Swapping side chains on a minibinder for FliT

The target was the flagellar protein FliT, from Gammaproteobacteria.

Target sequence: MNASTGWEPQIKQFRLLSMEMLELAQAGEWETVTEWEVKRRVLLDELFQAPLPVEFAPLLKDAVEITLANDAQVQELARTEMNKLSDKLRALRQGRRALSAYHDS

Starting minibinder: MAKKKKKEPESEEEVQEFLRRIRRAFKRYAKKRILLLFRLNYLIILEKALKGGDDGEDAEEEARRFLEKAFKKIEEPE

Backbone model:
């Protein structure tokens, strides 16, 4: 029953979470990025429970535009990191097999 | 009485339609992004365990259990 938590603080919190997610991704803190994504999704669902007053539409539009731009960067960073980890995991598994088999060939 | 930046007369209906489109698009992209993030965290868990000397099978089981829990949380209820 969040009859009136205040639209402006909630929209600003949504925007802040989006900006923080990009900073966390750039720092390599992927567990925290994932936690923030879940938190932001909950906040977005709460924001959409009631009709948005027209006076807050520009604020929400700005927050969404920033979020979409930031999320594109986060997604690219995540893909790059996944590729790096996949290569590392292949090397780790090859190394363990080579040691077991007394690599030779 | 021209006052402040005022949206057009049908802005309220346009705002609500805009919100519905944004929610639908964001939900679709968020689902894909959450899945990507879960897979990334799976790889991070596995790499840490393998570097720590853990048996790869135990580490993979733990990481797989994480994925199963995560997928259940994001499945749509029926």
């Amino acid at each position: 029953m969040n009859a009136s938590t205040g639209w402006e603080p909630q929209i600003k919190q949504f925007r802040l979470l989006s900006m923080e997610m990009l900073e966390l991704a750039q720092a390599g803190e992927w567990e925290t990025v994932t936690e923030w994504e879940v938190k932001r999704r909950v906040l977005l669902d709460e924001l959409f429970q009631a009709p948005l007053p027209v006076e807050f539409a520009p604020l929400l539009k700005d927050a969404v535009e920033i979020t979409l731009a930031n999320d594109a960067q986060v997604q690219e960073l995540a893909r790059t990191e996944m590729n790096k980890l996949s290569d590392k995991l292949r090397a780790l598994r090859q190394g363990r097999r080579a040691l077991s088999a007394y690599h030779d060939s | 009485m021209a006052k402040k930046k005022k949206k057009e007369p049908e802005s309220e209906e346009e705002v609500q339609e805009f919100l519905r489109r944004i929610r639908r698009a964001f939900k679709r992209y968020a689902k894909k992004r959450i899945l990507l993030l879960f897979r990334l965290n799976y790889l991070i868990i596995l790499e840490k365990a393998l570097k720590g000397g853990d048996d790869g099978e135990d580490a993979e089981e733990e990481a797989r259990r994480f994925l199963e829990k995560a997928f259940k949380k994001i499945e749509e209820p029926e």

Nothing was measured in a lab: every structure and outcome here came from a model's predictions.

Trial 1. R23Y, in the binder's first helix, ranked worse than the starting design. Arg23 had rested against the target's Phe48. With tyrosine there, the model could not place the binder reliably, so there were no new contacts to explain the drop. The starting design remained the running best.

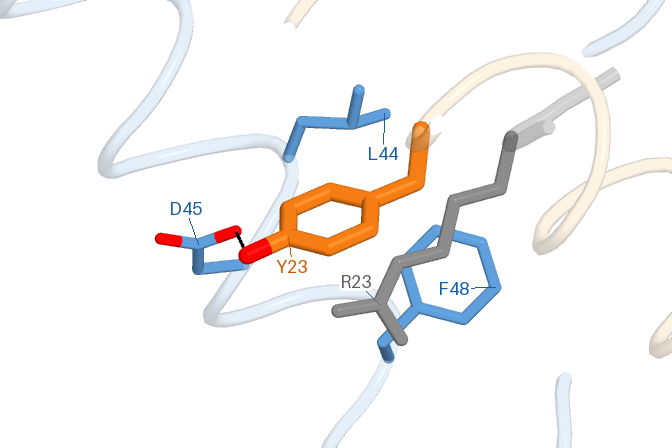
R23Y near the target's Leu44, Asp45 and Phe48, with the old side chain in gray, the new one in orange and target residues in blue. Here and below, any dashes link polar atoms that lie close in one sampled model; a bond that most other predictions lack is treated as absent in the text.

Trial 2. E60I, in the second helix, was predicted to weaken binding and was dropped. Glu60 had formed a salt bridge with the target's Arg93, which uncharged isoleucine cannot do. That may have contributed, but the modelled complex was too uncertain to tell.

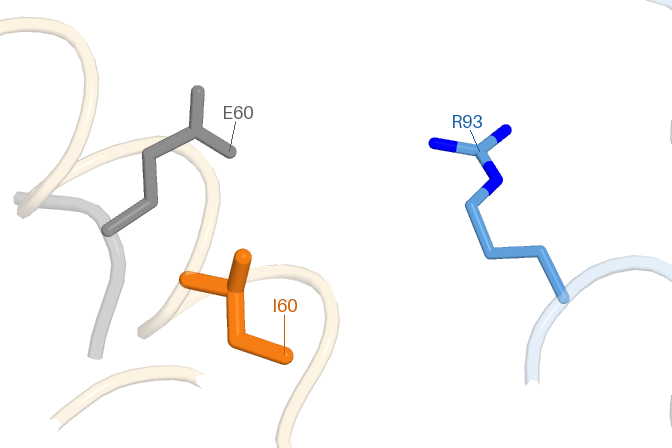
E60I beside the target's Arg93.

Trial 3. E12Q ranked better and became the running best. Glu12 had leaned on the target's Val54, whereas glutamine only grazed it, and farther along the helix the binder's Glu47 picked up the target's Leu89. Removing a charge beside a hydrophobic side chain may have helped, though the contacts offered no clear explanation.

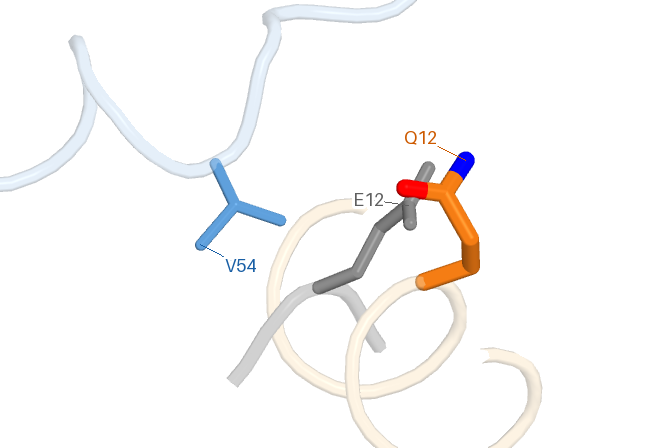
E12Q next to the target's Val54.

Trial 4. L40V/I44R/D54M made binding more likely, by the model, and all three swaps were carried forward. Val40 kept leucine's contacts with the target's Trp30, Ala78, Glu81 and Met82. Arg44 lay against the target's Trp30 and Leu85, as isoleucine had, and added salt bridges to Glu31 and Glu81. In the binder's loop, Met54 brushed the target's Arg96, where aspartate had made no lasting contact. Arginine's long stem and charged tip suit a hydrophobic patch edged with acids, but no swap was tested alone.

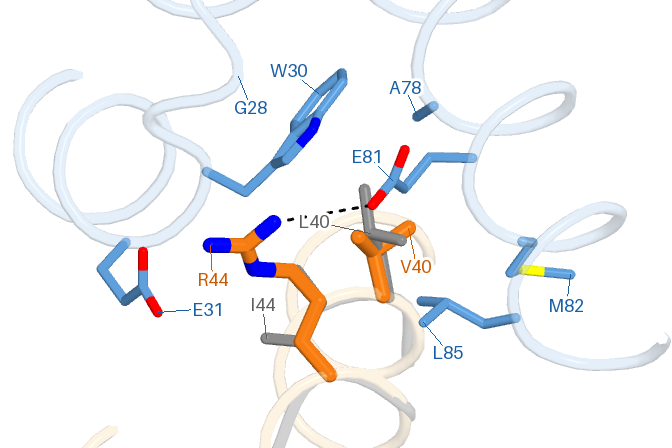
L40V and I44R among the target's Gly28, Trp30, Glu31, Ala78, Glu81, Met82 and Leu85.

Trial 5. V40Y ranked far worse and was discarded. Tyrosine touched all of valine's partners and reached the target's Leu85 too, while the binder's Glu47 lost touch with the target's Lys88. Since both leucine and valine had been accommodated here, the likeliest reading was that a bulky ring with a polar tip fitted poorly between the target's Trp30 and Met82.

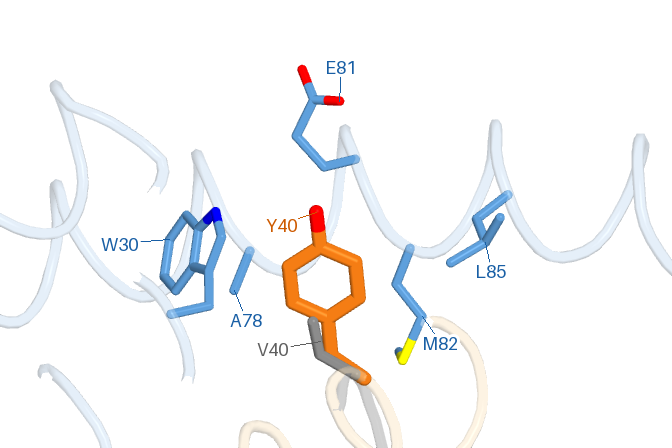
V40Y with the target's Trp30, Ala78, Glu81, Met82 and Leu85.

Trial 6. L36E/N41Q was predicted to weaken binding, so neither swap was kept. Leu36 had covered the target's Gln75, Ala78 and Met82, but glutamate merely skimmed Gln75 and Met82. Asn41 had hydrogen-bonded to the target's Thr34 and the backbone of Trp30 and Glu31; the longer glutamine retained only the Glu31 bond. Either the lost hydrophobic cover or the lost hydrogen bonds could have been responsible.

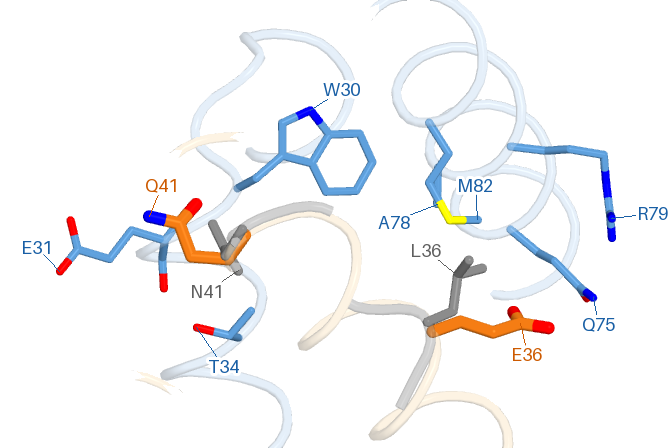
N41Q and L36E with the target's Trp30, Glu31, Thr34, Gln75, Ala78, Arg79 and Met82.

Trial 7. With A2I/Q12Y/Q16F, the design ranked worse and was set aside. Position 2 had no lasting target contact before or after, and Tyr12 met the target's Val54 as glutamine had. Phe16 stayed against the target's Pro51 and Leu52 but could not make Gln16's hydrogen bond to the Leu52 backbone. That was a plausible cost, since exposed loop backbone benefits from a polar partner, though the swaps were not separated.

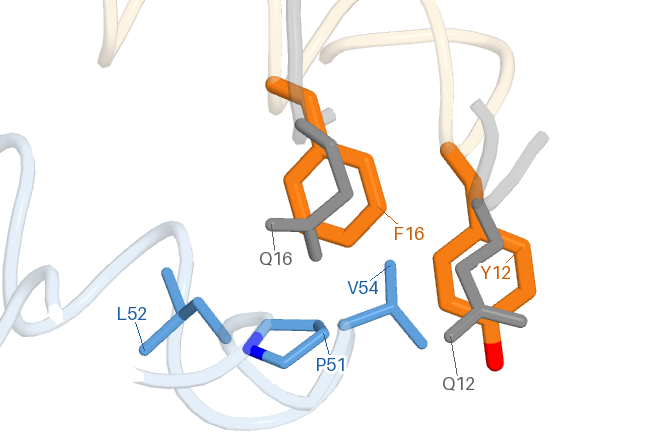
Q16F and Q12Y near the target's Pro51, Leu52 and Val54.

Trial 8. I34L/L37F was predicted to strengthen binding and gave a new running best. Leu34 lay against the target's Glu37, just as isoleucine had. Phe37 kept leucine's contacts with the target's Trp30, Val33, Thr34 and Glu37 and extended to Met21, Val74 and Ala78. The ring appeared to fill a largely hydrophobic pocket more completely, although a contribution from I34L could not be excluded.

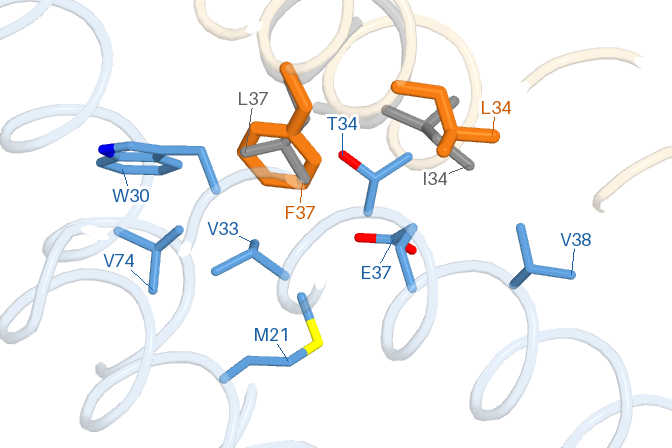
L37F and I34L with the target's Met21, Trp30, Val33, Thr34, Glu37, Val38 and Val74.

Trial 9. F26L/R33N left the ranking about where it was and was not adopted. Leu26 kept phenylalanine's contact with the target's Leu44 but traded Phe14 and Arg40 for Val64. Arg33 had formed salt bridges with the target's Glu37 and Asp71 while sitting near the like-charged Arg40. Asparagine hydrogen-bonded to both acids and Gln75 instead, perhaps offsetting the lost attraction by avoiding that repulsion. The salt bridge from the binder's Glu60 to the target's Arg93 also vanished, suggesting it was not essential here.

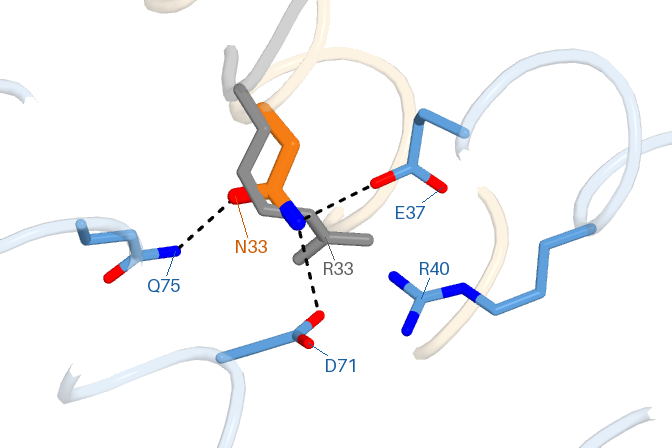
R33N amid the target's Glu37, Arg40, Asp71 and Gln75.

Trial 10. I22V/I74F made no appreciable difference to predicted binding, and the running best stood. Val22 still touched the target's Val64, and Phe74, in the second helix, still touched the target's Val38. One side chain shrank and the other grew, but each remained hydrophobic and kept its partner.

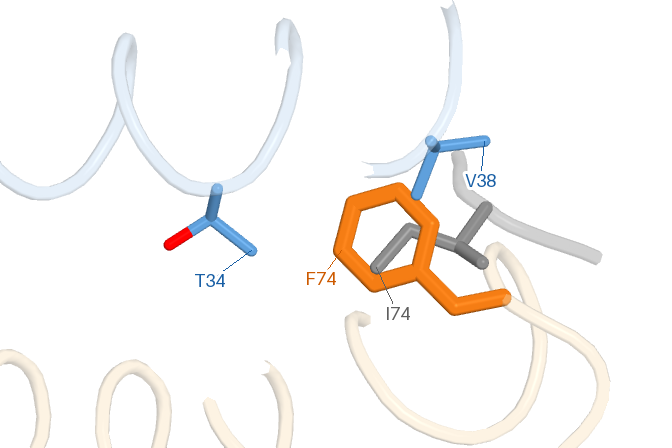
I74F beside the target's Thr34 and Val38.

Trial 11. K27E/N41F was far less likely to bind, by the model, and was rejected. Lys27 had formed a salt bridge with the target's Asp45, so glutamate turned an attraction into a repulsion. Phe41 still lay against the target's Trp30 and Glu31 but made none of asparagine's hydrogen bonds. Nearby, the binder's Phe37, Val40 and Arg44 lost the target's Met21, Glu81 and Trp30, respectively. Both swaps could have contributed.

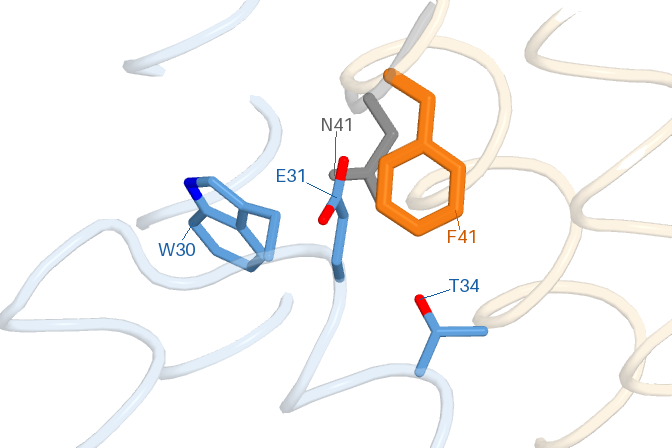
N41F with the target's Trp30, Glu31 and Thr34.

Trial 12. R23Y, tried again on the running best, ranked about the same and was not retained. Arginine had touched only the target's Phe48, while tyrosine spread over Leu44, Asp45 and Phe48 and hydrogen-bonded to Asp45. The added contacts brought no evident gain, and the contrast with trial 1 suggested that this swap's effect depended on the rest of the binder.

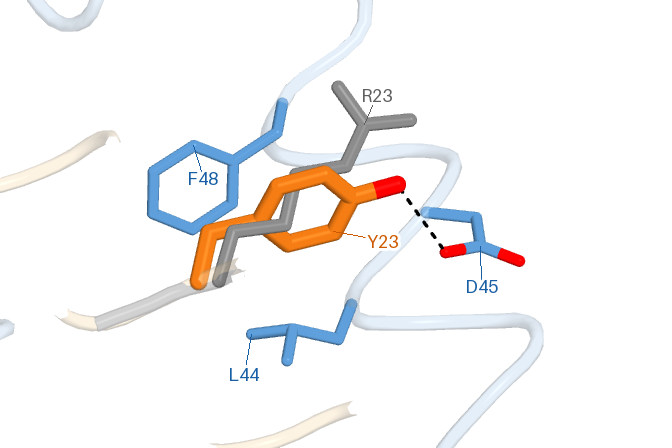
R23Y alongside the target's Leu44, Asp45 and Phe48.

Trial 13. R23Y/P77L ranked better, and the pair entered the running best. Tyr23 made the same contacts as in trial 12. Near the end of the second helix, Pro77 had had no stable partner, but leucine settled against the target's Val38 and Arg41, with a hydrogen bond from its backbone to Arg41. The binder's Lys27 also met Arg41, while its Ile74 left Val38. As R23Y alone had been neutral, the gain pointed to P77L, by itself or together with the tyrosine.

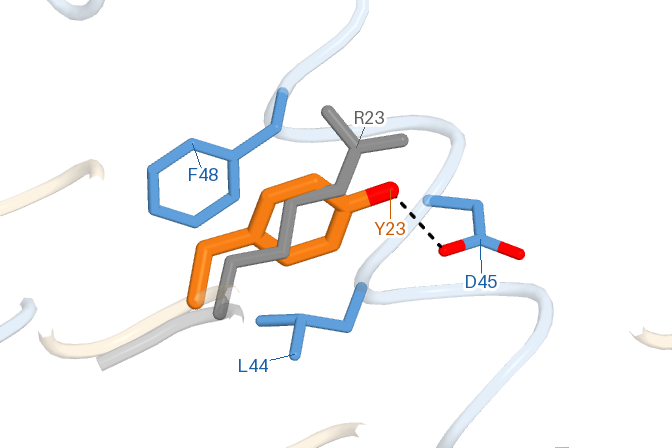
R23Y with the target's Leu44, Asp45 and Phe48.

Trial 14. Predicted binding was essentially unchanged by R33N/E78D, which was not carried forward. Asn33 again replaced arginine's salt bridges with hydrogen bonds to the target's Glu37, Asp71 and Gln75, and the binder's Tyr29 gained a hydrogen bond to Asp71. At the binder's tail, Asp78 just reached the target's Arg41, where glutamate had had no steady partner. A neutral polar side chain again seemed adequate at position 33.

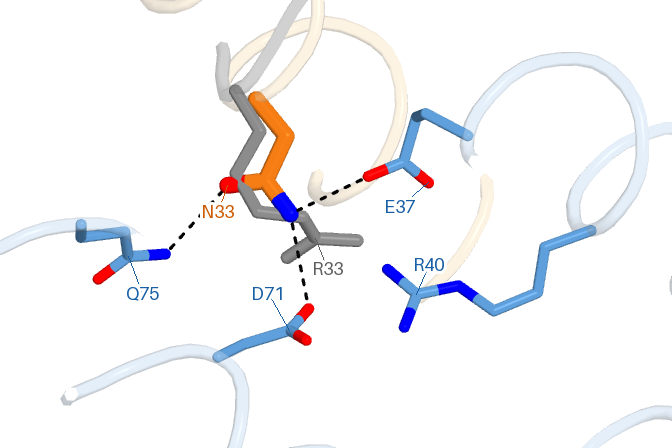
R33N near the target's Glu37, Arg40, Asp71 and Gln75.

Trial 15. F26I/K27R/R33I ranked worse and was dropped. Like leucine earlier, Ile26 kept the target's Leu44 and exchanged Phe14 and Arg40 for Val64. Arg27 stayed near the target's like-charged Arg41, as lysine had, and added a salt bridge to Asp45. Ile33 touched the target's Asp71 and Gln75 but offered neither salt bridges nor hydrogen bonds. Leaving that acidic patch without a polar partner was a plausible cause, though it was not isolated.

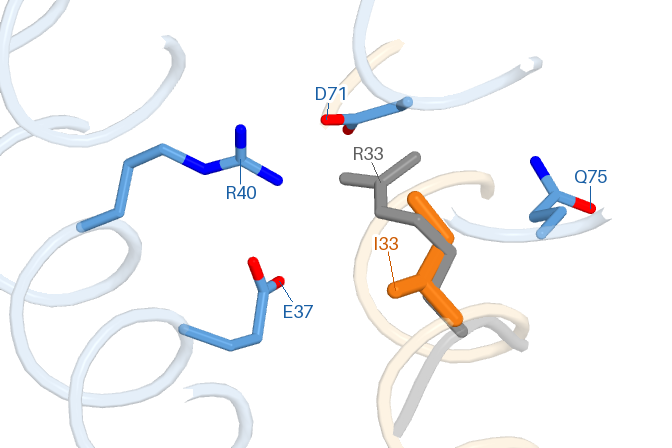
R33I with the target's Glu37, Arg40, Asp71 and Gln75.

Trial 16. N41Y/D55E was predicted to weaken binding sharply, and the running best stayed. Tyr41 hydrogen-bonded to the target's Glu31 but lost asparagine's bonds to Thr34 and the Trp30 and Glu31 backbone, and the binder's Phe37 again slipped away from the target's Met21. Glu55 gave up only aspartate's faint contact with the target's Arg96. Every replacement for Asn41 had come with another swap, but the repeated declines suggested that its short amide fitted especially well.

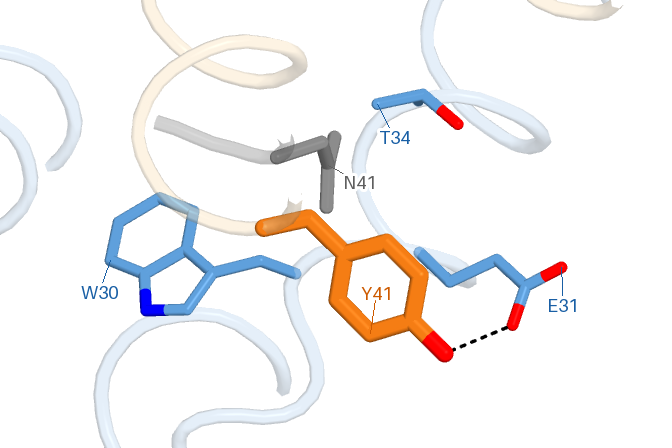
N41Y beside the target's Trp30, Glu31 and Thr34.

Trial 17. A2P/P9I ranked level with the running best and was not kept. Both positions lay in the binder's opening loop and made no lasting target contact with either side chain, consistent with the flat result. The binder's Leu50 gained contact with the target's Arg96, to no clear benefit.

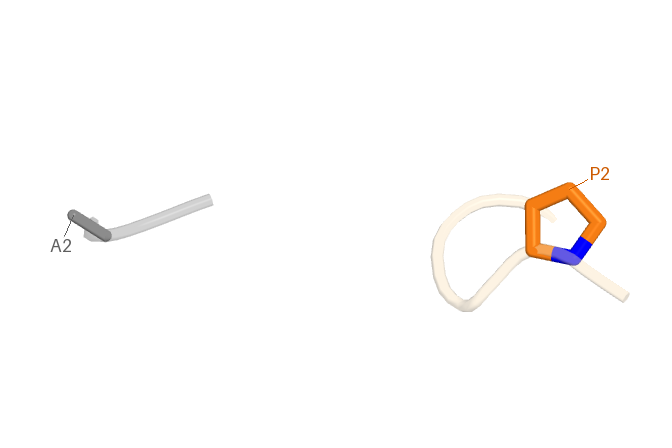
A2P, with the old binder laid onto the new pose and no target residue close enough to draw.

Trial 18. L19Q/Y23I was about as likely to bind as the running best, by the model, and did not replace it. Gln19 kept leucine's contacts with the target's Phe48 and Leu52, added Pro51, and hydrogen-bonded to the backbone of Ala50 and Leu52. Ile23 held on to the target's Leu44 and Phe48 but lost tyrosine's bond to Asp45. Gains and losses may have cancelled, or both positions may simply have been tolerant.

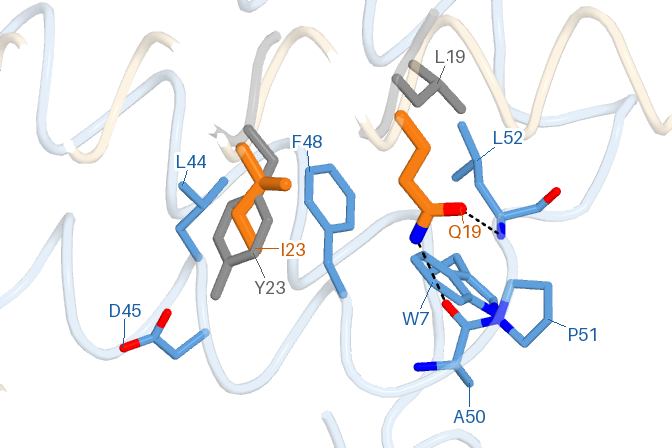
L19Q and Y23I with the target's Trp7, Leu44, Asp45, Phe48, Ala50, Pro51 and Leu52.

Trial 19. P9I/G56E produced no real change in rank and was left out. Position 9 again made no steady contact. In the second helix, Gly56 had grazed the target's Arg96, while glutamate formed a salt bridge with Arg93. Such a bridge at the edge of an interface may add little, because water competes for both charges.

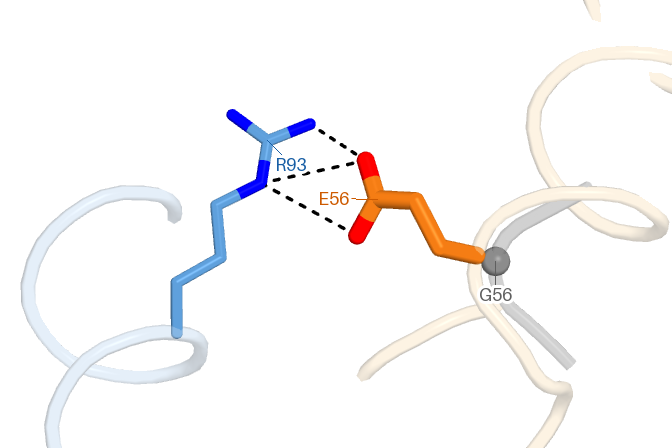
G56E next to the target's Arg93.

The best design overall came from trial 13 and carried E12Q, R23Y, I34L, L37F, L40V, I44R, D54M and P77L. It ranked far better than the start, and its interface was predicted with confidence.

Final minibinder: MAKKKKKEPESQEEVQEFLRRIYRAFKRYAKKRLLLFFRVNYLRILEKALKGGMDGEDAEEEARRFLEKAFKKIEELE

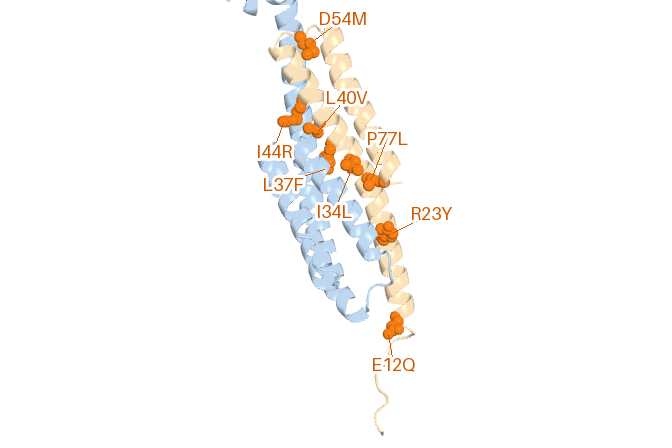
The whole final complex, with the target in pale blue, the binder in pale orange and the side chains that differ from the start as orange spheres.

The predictions favored a long binder helix with close-fitting side chains around the target's Trp30. That meant phenylalanine at binder position 37, reaching toward the target's Met21 and Val74, a modest aliphatic residue at 40, and leucine at 36 over the target's Ala78 and Met82. Beside them, the best designs kept Asn41 for its hydrogen bonds to the target's Thr34 and nearby backbone, and Arg44 for the target's Glu81.

Farther along, the model favored arginine or asparagine at binder position 33, facing the target's Glu37 and Asp71, and glutamine at 12 and 16, along the target's Pro51 to Val54 stretch. Binder positions 19, 23 and 26 covered the target's Leu44 and Phe48 with some latitude, and Leu77 added a foothold at the target's Val38 and Arg41. Many of these preferences were inferred from swaps made together.

The predictions argued most strongly against tyrosine at binder position 40 and aromatic rings at 41. With less certainty, they disfavored acids at 27 or 36 and hydrophobic replacements at 16, 33 or 60. Extra contacts alone did not guarantee a better rank; side chains whose size and polarity matched their site appeared to matter more.